User: The target is the ribosomal subunit interface protein from Cellvibrionaceae.

Target sequence: MQINLSGHHVEVTEALRQCVHAKLSKVFSHNPSLSSISVVLNVEPKQQSVEMITQFMGTQVAIRAVAQDLYEAIPSAAKKLEAALKHRKGQVKSHGNTRVSDNITDGLSVAANVSDEEVNNVA

Starting nanobody, numbered sequentially: QVQLQESGGGLVQAGGSLRLSCAASGRTDSTFAYGWFRQAPGKEREFVATILVGSGTTYYTDSVKGRFTISRDNAKNTVYLQMNSLKPDDTAVYYCAATDPDVLYPDDADGYDYWGQGTQVTVSS

A model of the two together, with the target as the first chain:
């Protein structure tokens, strides 16, 4: 489990770091095939945002959450990321079924340049 | 609403270079990402490159890695695609795209909400 955390126009305090790690530890727990997540915290005069980027099941997944402060944005981003990973998992399963004669069994990587062996058609 | 206008296409010899520009206007302050796609005659629209507005993270399709560079100028709300070492297979209409949704699969055209009208790139041998 690796989290690459950086800030744009914000000091990454220990409290922010712990919040990010706590919320993403659950995402890694539910998605053990993930190796790393990149997180960018951004602060602007009227809003704060979090981007989270990972590679999952043969594609890149990127999300953004916007809120008035980072302590609201971070949990929101983690929730959006987990939803996006579930959606990608459903896409790969459907794609594999179509290509593999509509079977639901694990047996096909749907990306020619898959970054790891954990692309999995079995839910 | 975001409006996108591409420019910089044209005819170039193999091995040459072109720089495409995409001027974004309208409500660009909520844009999550910009992308470049291309479509050759008789083929489906193909992913080329994406840049995320916040982090500046970039993604490329394998066939253009090392040759194409996507970049963005925040002050001008303009996205660029620098295309070097061009090949005849790069011949296509190039489209700029943008998305506001907070979730993106960069290589999925369905994830982009706004599209330009395209600019033709032709690479002769």
């Amino acid at each position: 489990m690796q989290i690459n955390l950086s800030g744009h126009h914000v000091e990454v305090t220990e409290a922010l770091r712990q919040c990010v790690h706590a919320k993403l530890s659950k995402v890694f727990s539910h998605n053990p095939s993930l190796s790393s997540i990149s997180v960018v915290l951004n602060v602007e005069p009227k809003q704060q945002s979090v981007e989270m980027i990972t590679q999952f099941m043969g594609t890149q997944v990127a999300i953004r959450a916007v809120a008035q402060d980072l302590y609201e944005a971070i949990p929101s981003a983690a929730k959006k990321l987990e939803a996006a990973l579930k959606h990608r998992k459903g896409q790969v399963k459907s794609h594999g079924n179509t290509r593999v004669s509509d079977n639901i069994t694990d047996g096909l990587s749907v990306a020619a340049n898959v970054s790891d062996e954990e692309v999995n058609n079995v839910a | 609403q975001v409006q996108l206008q591409e420019s910089g296409g044209g005819l170039v010899q193999a091995g040459g270079s072109l720089r495409l520009s995409c001027a974004a206007s309208g409500r660009t302050d909520s844009t999550f990402a910009y992308g470049w796609f291309r479509q050759a005659p008789g083929k489906e629209r193909e992913f080329v490159a994406t840049i995320l507005v916040g982090s500046g993270t970039t993604y490329y399709t394998d066939s253009v890695k090392g040759r194409f560079t996507i970049s963005r100028d925040n002050a001008k709300n303009t996205v660029y695609l620098q295309m070097n070492s061009l090949k005849p297979d790069d011949t296509a209409v190039y489209y700029c795209a943008a998305t506001d949704p907070d979730v993106l699969y960069p290589d999925d055209a369905d994830g982009y909400d706004y599209w330009g009208q395209g600019t033709q790139v032709t690479v002769s041998s």

All structures here are computed models, and the binding outcomes are predictions drawn from them.

What does G54A/Y59R/V103K/D108T do to the nanobody in the first round?

Expert: Predicted affinity is much lower, so the starting sequence remains the working design. In the original CDR2, the G54 backbone hydrogen-bonds to target E51, and Y59 rests against target I53 and Q60. In CDR3, V103 meets target I63, while D108 grazes target Q91. The mutant cannot be placed reliably on the target. Putting positive charges against two isoleucines may be costly, but the four mutations cannot be judged separately.

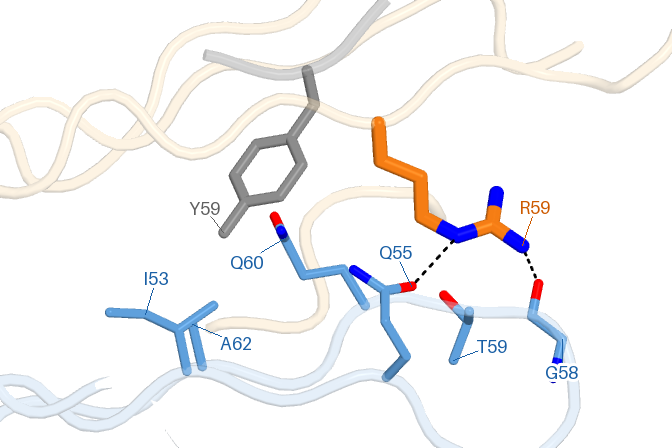
Y59R is shown near target I53 and Q60, with the old side chain gray, the new one orange and target residues blue. Here and below, any dashes link polar atoms that lie close in one sampled model; the text counts only contacts that most of the models share.

User: What about F32I/D102R?

Expert: The predicted effect is strongly negative. F32 in CDR1 normally nestles among target E51, A62, I63 and R64, and D102 in CDR3 forms salt bridges with target R64 and K80. No dependable binding arrangement emerges for the mutant. It both removes an aromatic ring and puts a positive charge beside two basic residues, and either could explain the loss.

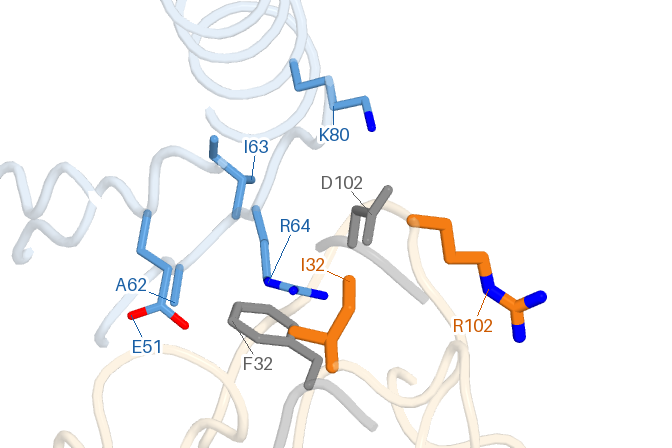
F32I/D102R is shown with target E51, A62, I63, R64 and K80.

User: How does L104M fare?

Expert: Computed binding goes down, so leucine stays. This CDR3 residue makes a backbone-to-backbone hydrogen bond with target A62. Methionine keeps the bond and adds packing against A62, but the neighboring binder residue Y105 loses its contact with target R88. The local gain may come at the cost of disturbing the loop.

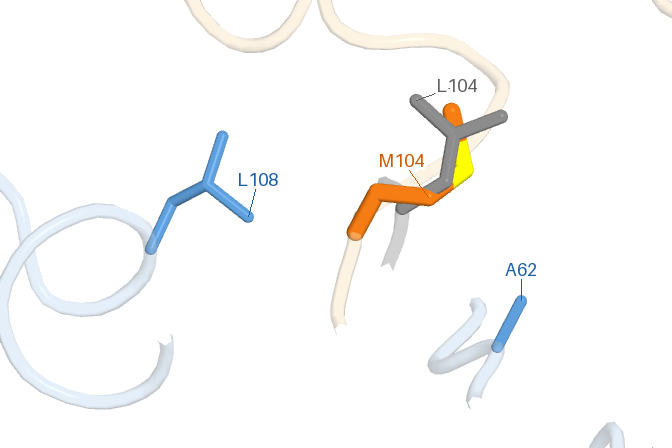
L104M is shown with target A62 and L108.

User: What happens with F32L alone?

Expert: This variant is predicted to bind far more weakly. Where phenylalanine fits against target E51 and the A62 to R64 stretch, leucine leaves the complex without a trustworthy model. Since leucine is also hydrophobic, the site probably depends on the size and flat face of the ring.

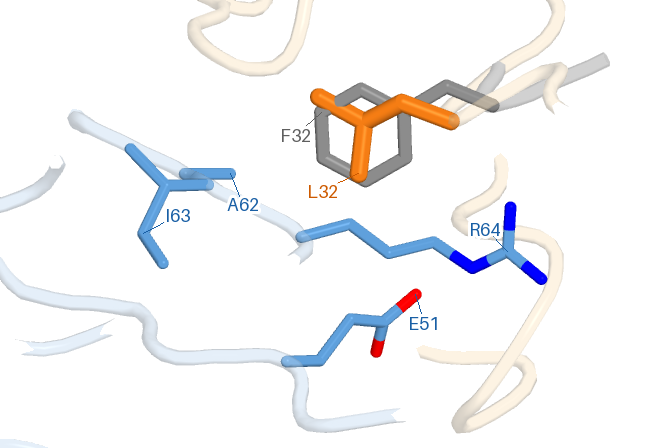
F32L is shown among target E51, A62, I63 and R64.

User: And a round with S55G/V103P?

Expert: Computed binding drops sharply. S55 in CDR2 lies against target V40 and hydrogen-bonds to target E51 through both backbone and side chain, while V103 covers target I63. The mutant's placement is uncertain. Glycine removes the hydroxyl, and proline could distort CDR3 between D102 and L104, which both pair with the target's backbone. Either mutation may be responsible.

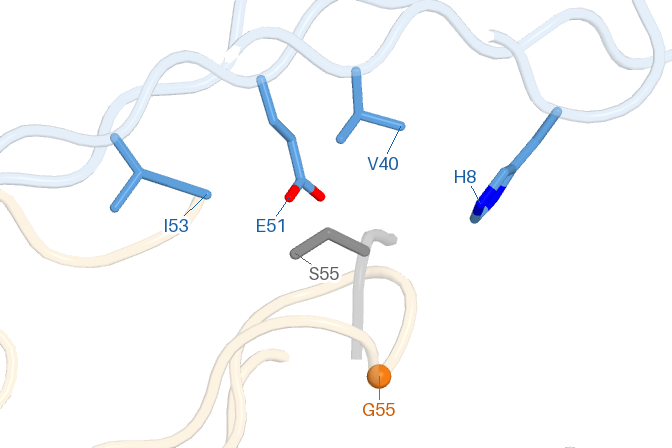
S55G, laid onto the earlier design's pose, is shown near target H8, V40, E51 and I53.

User: What does T31W/F32Y/D102A/Y105N give?

Expert: Its predicted affinity is far lower. In the working design, the T31 backbone hydrogen-bonds to target R64, which binder F32 and D102 also contact. Y105 in CDR3 lies against target V61 and R88 and hydrogen-bonds to target H87 and the A84 backbone. The mutations enlarge two CDR1 residues and remove both the acid at 102 and the ring at 105. With no reliable model of the mutant complex, the contacts cannot say which matters most.

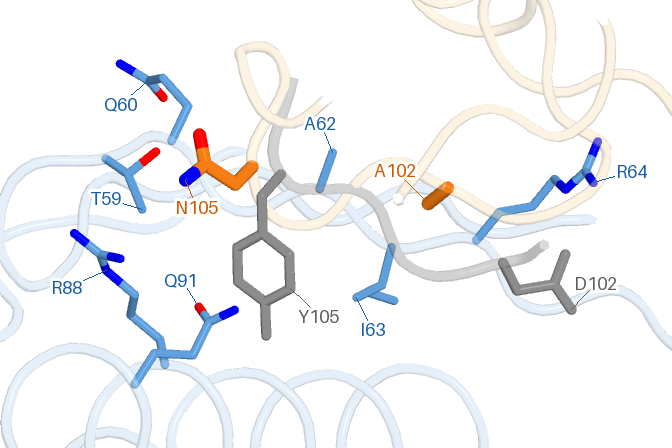
Y105N and D102A, laid onto the earlier design's pose, are shown with target residues including I63, R64 and R88.

User: What is the outcome for P106I?

Expert: The mutant is predicted to bind more tightly and becomes the working design. Proline at this CDR3 position leans on target Q60 but has no backbone NH to donate. Isoleucine keeps that contact, adds a backbone-to-backbone hydrogen bond with Q60 and reaches target A62. The gain plausibly comes from extending the pairing that binder D102 and L104 already make along this target strand.

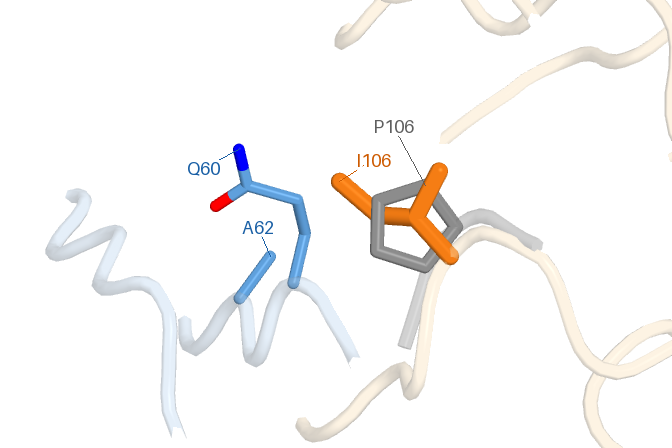
P106I is shown beside target Q60 and A62, with the old binder laid onto the new pose.

User: How does F32V/V103P do on that background?

Expert: It has a large negative predicted effect, and no convincing bound arrangement is found. Valine is probably too short to fill the space F32 occupies between target E51 and R64. Proline replaces the valine touching target I63 and constrains the paired stretch of CDR3. Their separate costs are unknown.

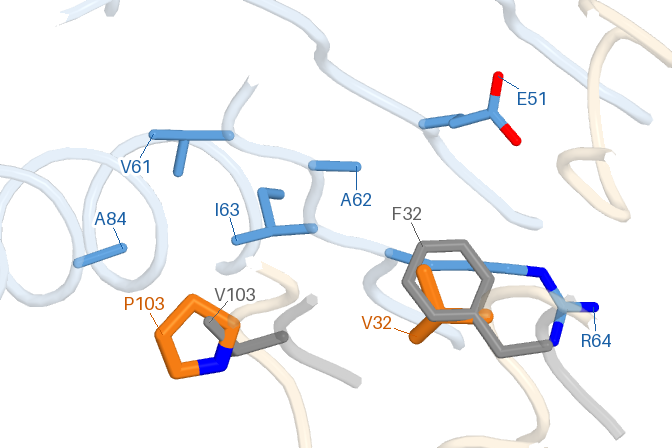
F32V/V103P is shown with target E51, V61, A62, I63, R64 and A84.

User: What about D107N?

Expert: Predicted affinity is about the same, and D107 stays. The CDR3 aspartate hydrogen-bonds to target T59, whereas asparagine simply sits against it. Neither that bond nor the negative charge seems to contribute much.

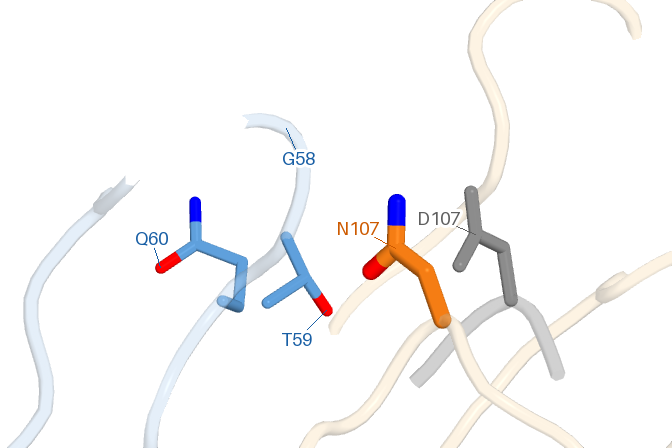
D107N is shown near target G58, T59 and Q60.

User: And D102W?

Expert: Computed binding goes down steeply. Tryptophan preserves the backbone bond to target R64 and lies against target I63 and K80, but the salt bridges to R64 and K80 disappear. This single mutation suggests that the basic patch needs a negative partner, and that a large hydrophobic surface is a poor substitute.

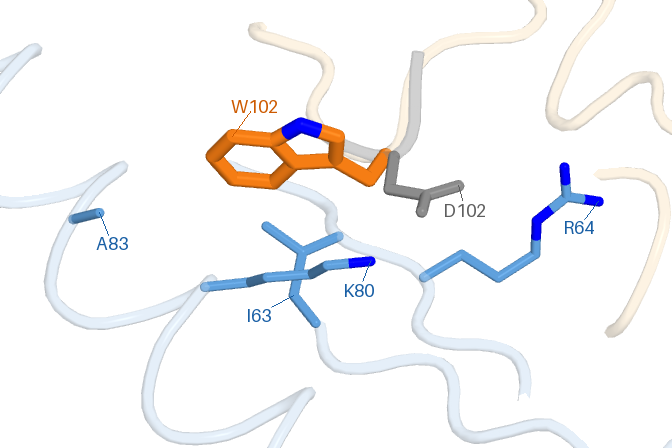
D102W is shown with target I63, R64, K80 and A83.

User: What comes of a round with P101Y/A109P?

Expert: The predicted effect is positive, and both mutations enter the working design. Neither original CDR3 residue holds a steady contact with the target. Afterward, Y101 only brushes target R64, and P109 still has no lasting partner, so the contacts do not explain the gain. Removing one proline and adding another might favor the loop's bound shape.

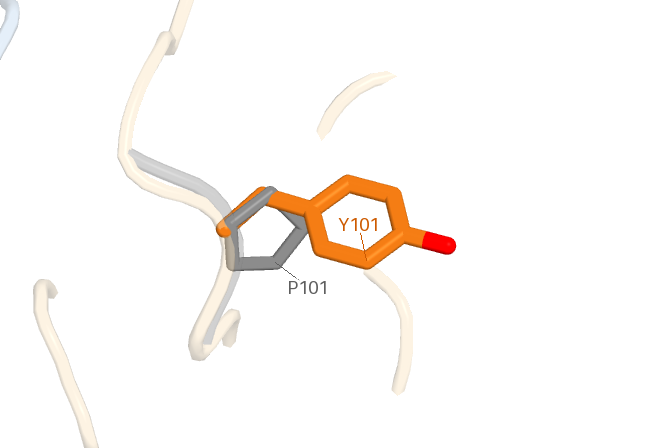
P101Y is shown with no target residue close enough to be drawn.

User: How about S30G/F32G/L52R/D108A?

Expert: This design is predicted to bind much more weakly, and it sits differently on the target. CDR1 loses the S30 backbone bond to target R64 and all the F32 packing. In CDR2, L52 lies against target E51 and I53, whereas R52 forms a salt bridge with E51, bonds to the target's A62 backbone and meets R64. Binder position 108 trades a faint contact with target Q91 for one with T59. The arginine's new interactions apparently cannot offset the combined losses.

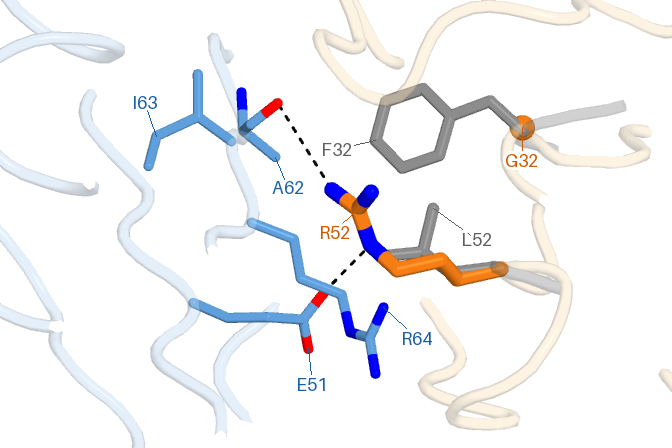
L52R and F32G are shown near target E51, A62, I63 and R64, with the old binder laid onto the new pose.

User: What does F32E do?

Expert: Predicted affinity is much lower. Glutamate gains a salt bridge with target R64 but gives up the ring's contacts with target E51, A62 and I63. The binder shifts, and R64 loses its bonds to the binder's S30 and D100 backbones as well as its salt bridge with D102. Phenylalanine therefore seems to help hold the whole network around that arginine in place.

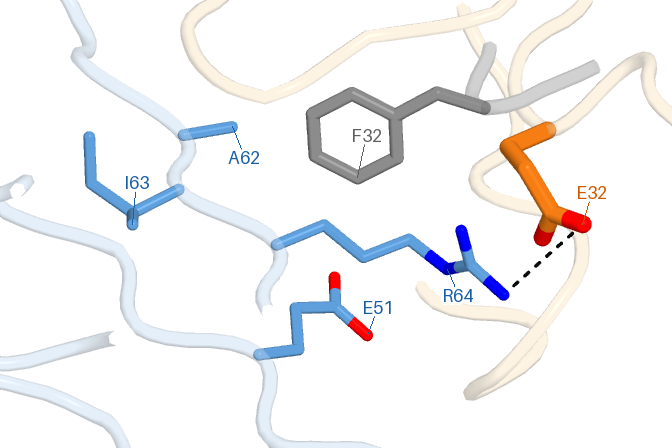
F32E is shown among target E51, A62, I63 and R64.

User: What happens with G54R/Y59Q/Y101S/D108E?

Expert: Computed binding goes up, and all four mutations are carried forward. In CDR2, R54 keeps the backbone bond to target H8 that glycine makes in the working design, and adds a salt bridge with target E44. Q59 exchanges tyrosine's packing against target I53 and Q60 for a hydrogen bond to Q60. In CDR3, S101 skims target R64 as tyrosine does, and E108 replaces a glancing contact with target Q91 with a salt bridge to target R88. Binder S55 loses its backbone bond to target E51. The new charge pairs are a plausible source of the gain, though neither is tested alone.

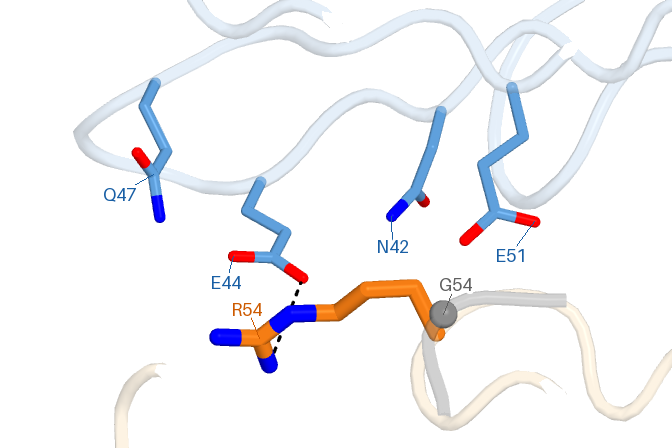
G54R is shown with target N42, E44, Q47 and E51.

User: What is the effect of Y105F?

Expert: Computed binding is essentially unchanged, so tyrosine stays. Y105 touches target V61 and H87 and hydrogen-bonds to H87 and the target's A84 backbone. Phenylalanine retains only the V61 contact, which suggests that the ring matters more than the hydroxyl's bonds to the helix.

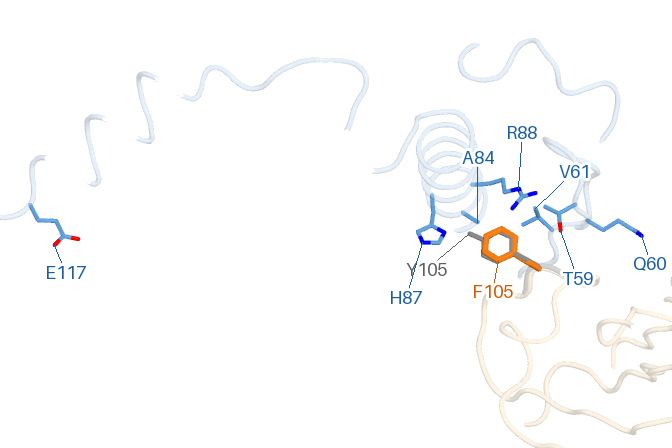
Y105F is shown with target residues including V61, A84, H87 and R88.

User: And I106V/D107E?

Expert: The predicted effect is neutral, and the pair is not kept. Valine loses isoleucine's reach to target A62 but preserves the packing and backbone bond with target Q60. E107 maintains aspartate's interactions with target T59, and also touches Q60 and bonds to its backbone. A loss and a gain may cancel, or the backbone bond at 106 may matter more than side-chain length.

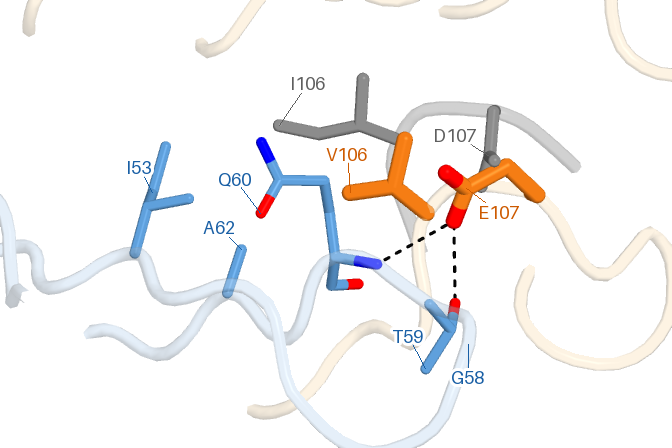
I106V/D107E is shown near target T59, Q60 and A62.

User: How does D113E fare?

Expert: It is predicted to bind about as tightly, and D113 stays. This CDR3 aspartate only grazes V122 and A123 at the target's C-terminus, and glutamate finds no steady partner. The position appears peripheral.

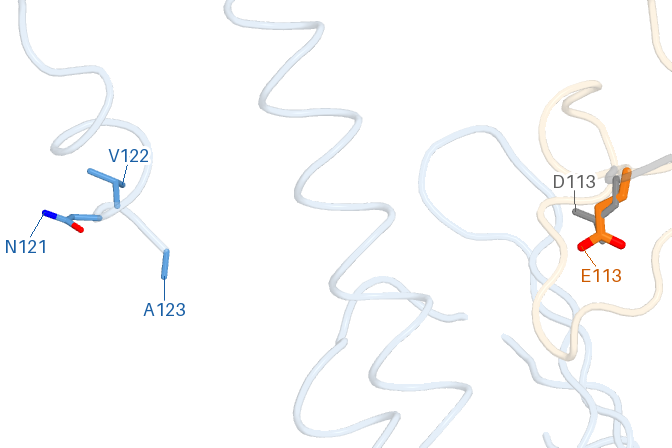
D113E is shown with target N121, V122 and A123.

User: What about a round with T31I/Q59Y/S101A/D107N?

Expert: Predicted affinity holds level, leaving the working design as it is. Binder positions 31 and 101 remain at the fringe of target R64. Restoring Y59 swaps the hydrogen bond to target Q60 for contact with target I53, and N107 stays against target T59 without its hydrogen bond. These positions seem to tolerate such exchanges, although opposing effects could be hidden.

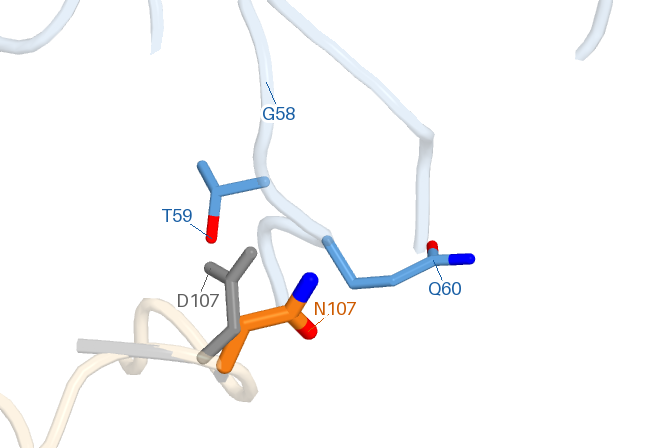
D107N is shown beside target G58, T59 and Q60.

User: Which design is best overall?

Expert: It is the working design carrying G54R/Y59Q/P101S/P106I/D108E/A109P, which is predicted to bind far more tightly than the starting nanobody and has a confidently modeled interface.

Its sequence is: QVQLQESGGGLVQAGGSLRLSCAASGRTDSTFAYGWFRQAPGKEREFVATILVRSGTTQYTDSVKGRFTISRDNAKNTVYLQMNSLKPDDTAVYYCAATDSDVLYIDEPDGYDYWGQGTQVTVSS

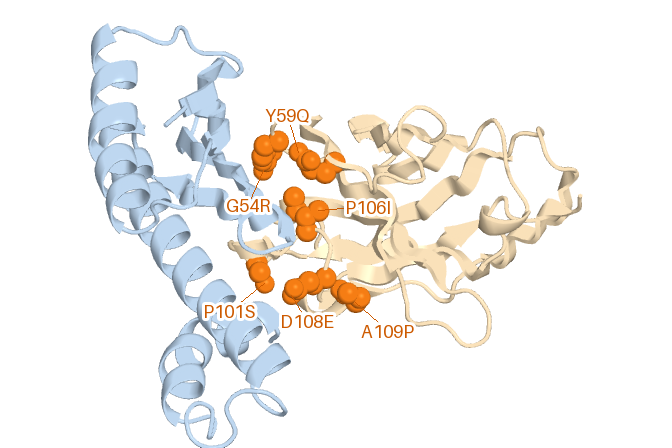
The whole final complex is shown with the target pale blue, the binder pale orange and the side chains that differ from the start as orange spheres.

User: What does this target want from a binder?

Expert: The predictions favor a CDR3 whose backbone at 102, 104 and 106 pairs with target R64, A62 and Q60. Isoleucine suits 106 better than proline, and valine appears acceptable. The clearest side-chain needs are phenylalanine at binder 32, against target E51 and A62 to R64, and aspartate at binder 102, facing target R64 and K80.

Around that core, the best models keep hydrophobic L52 and V103 against target I53 and I63, a small polar S55 by target E51, and an aromatic ring at 105 against target V61. They also pair binder R54 with target E44 and binder E108 with target R88, though support for those comes from a combined change. Binder positions 31, 59, 101, 107 and 113 appear more forgiving.

The predictions argue against smaller or charged replacements for F32, loss of the acid at 102, and methionine at 104. Proline or lysine at 103 also looks risky, although each appears only alongside other mutations. Above all, they favor adding contacts at the edges while preserving the strand pairing and the network around target R64.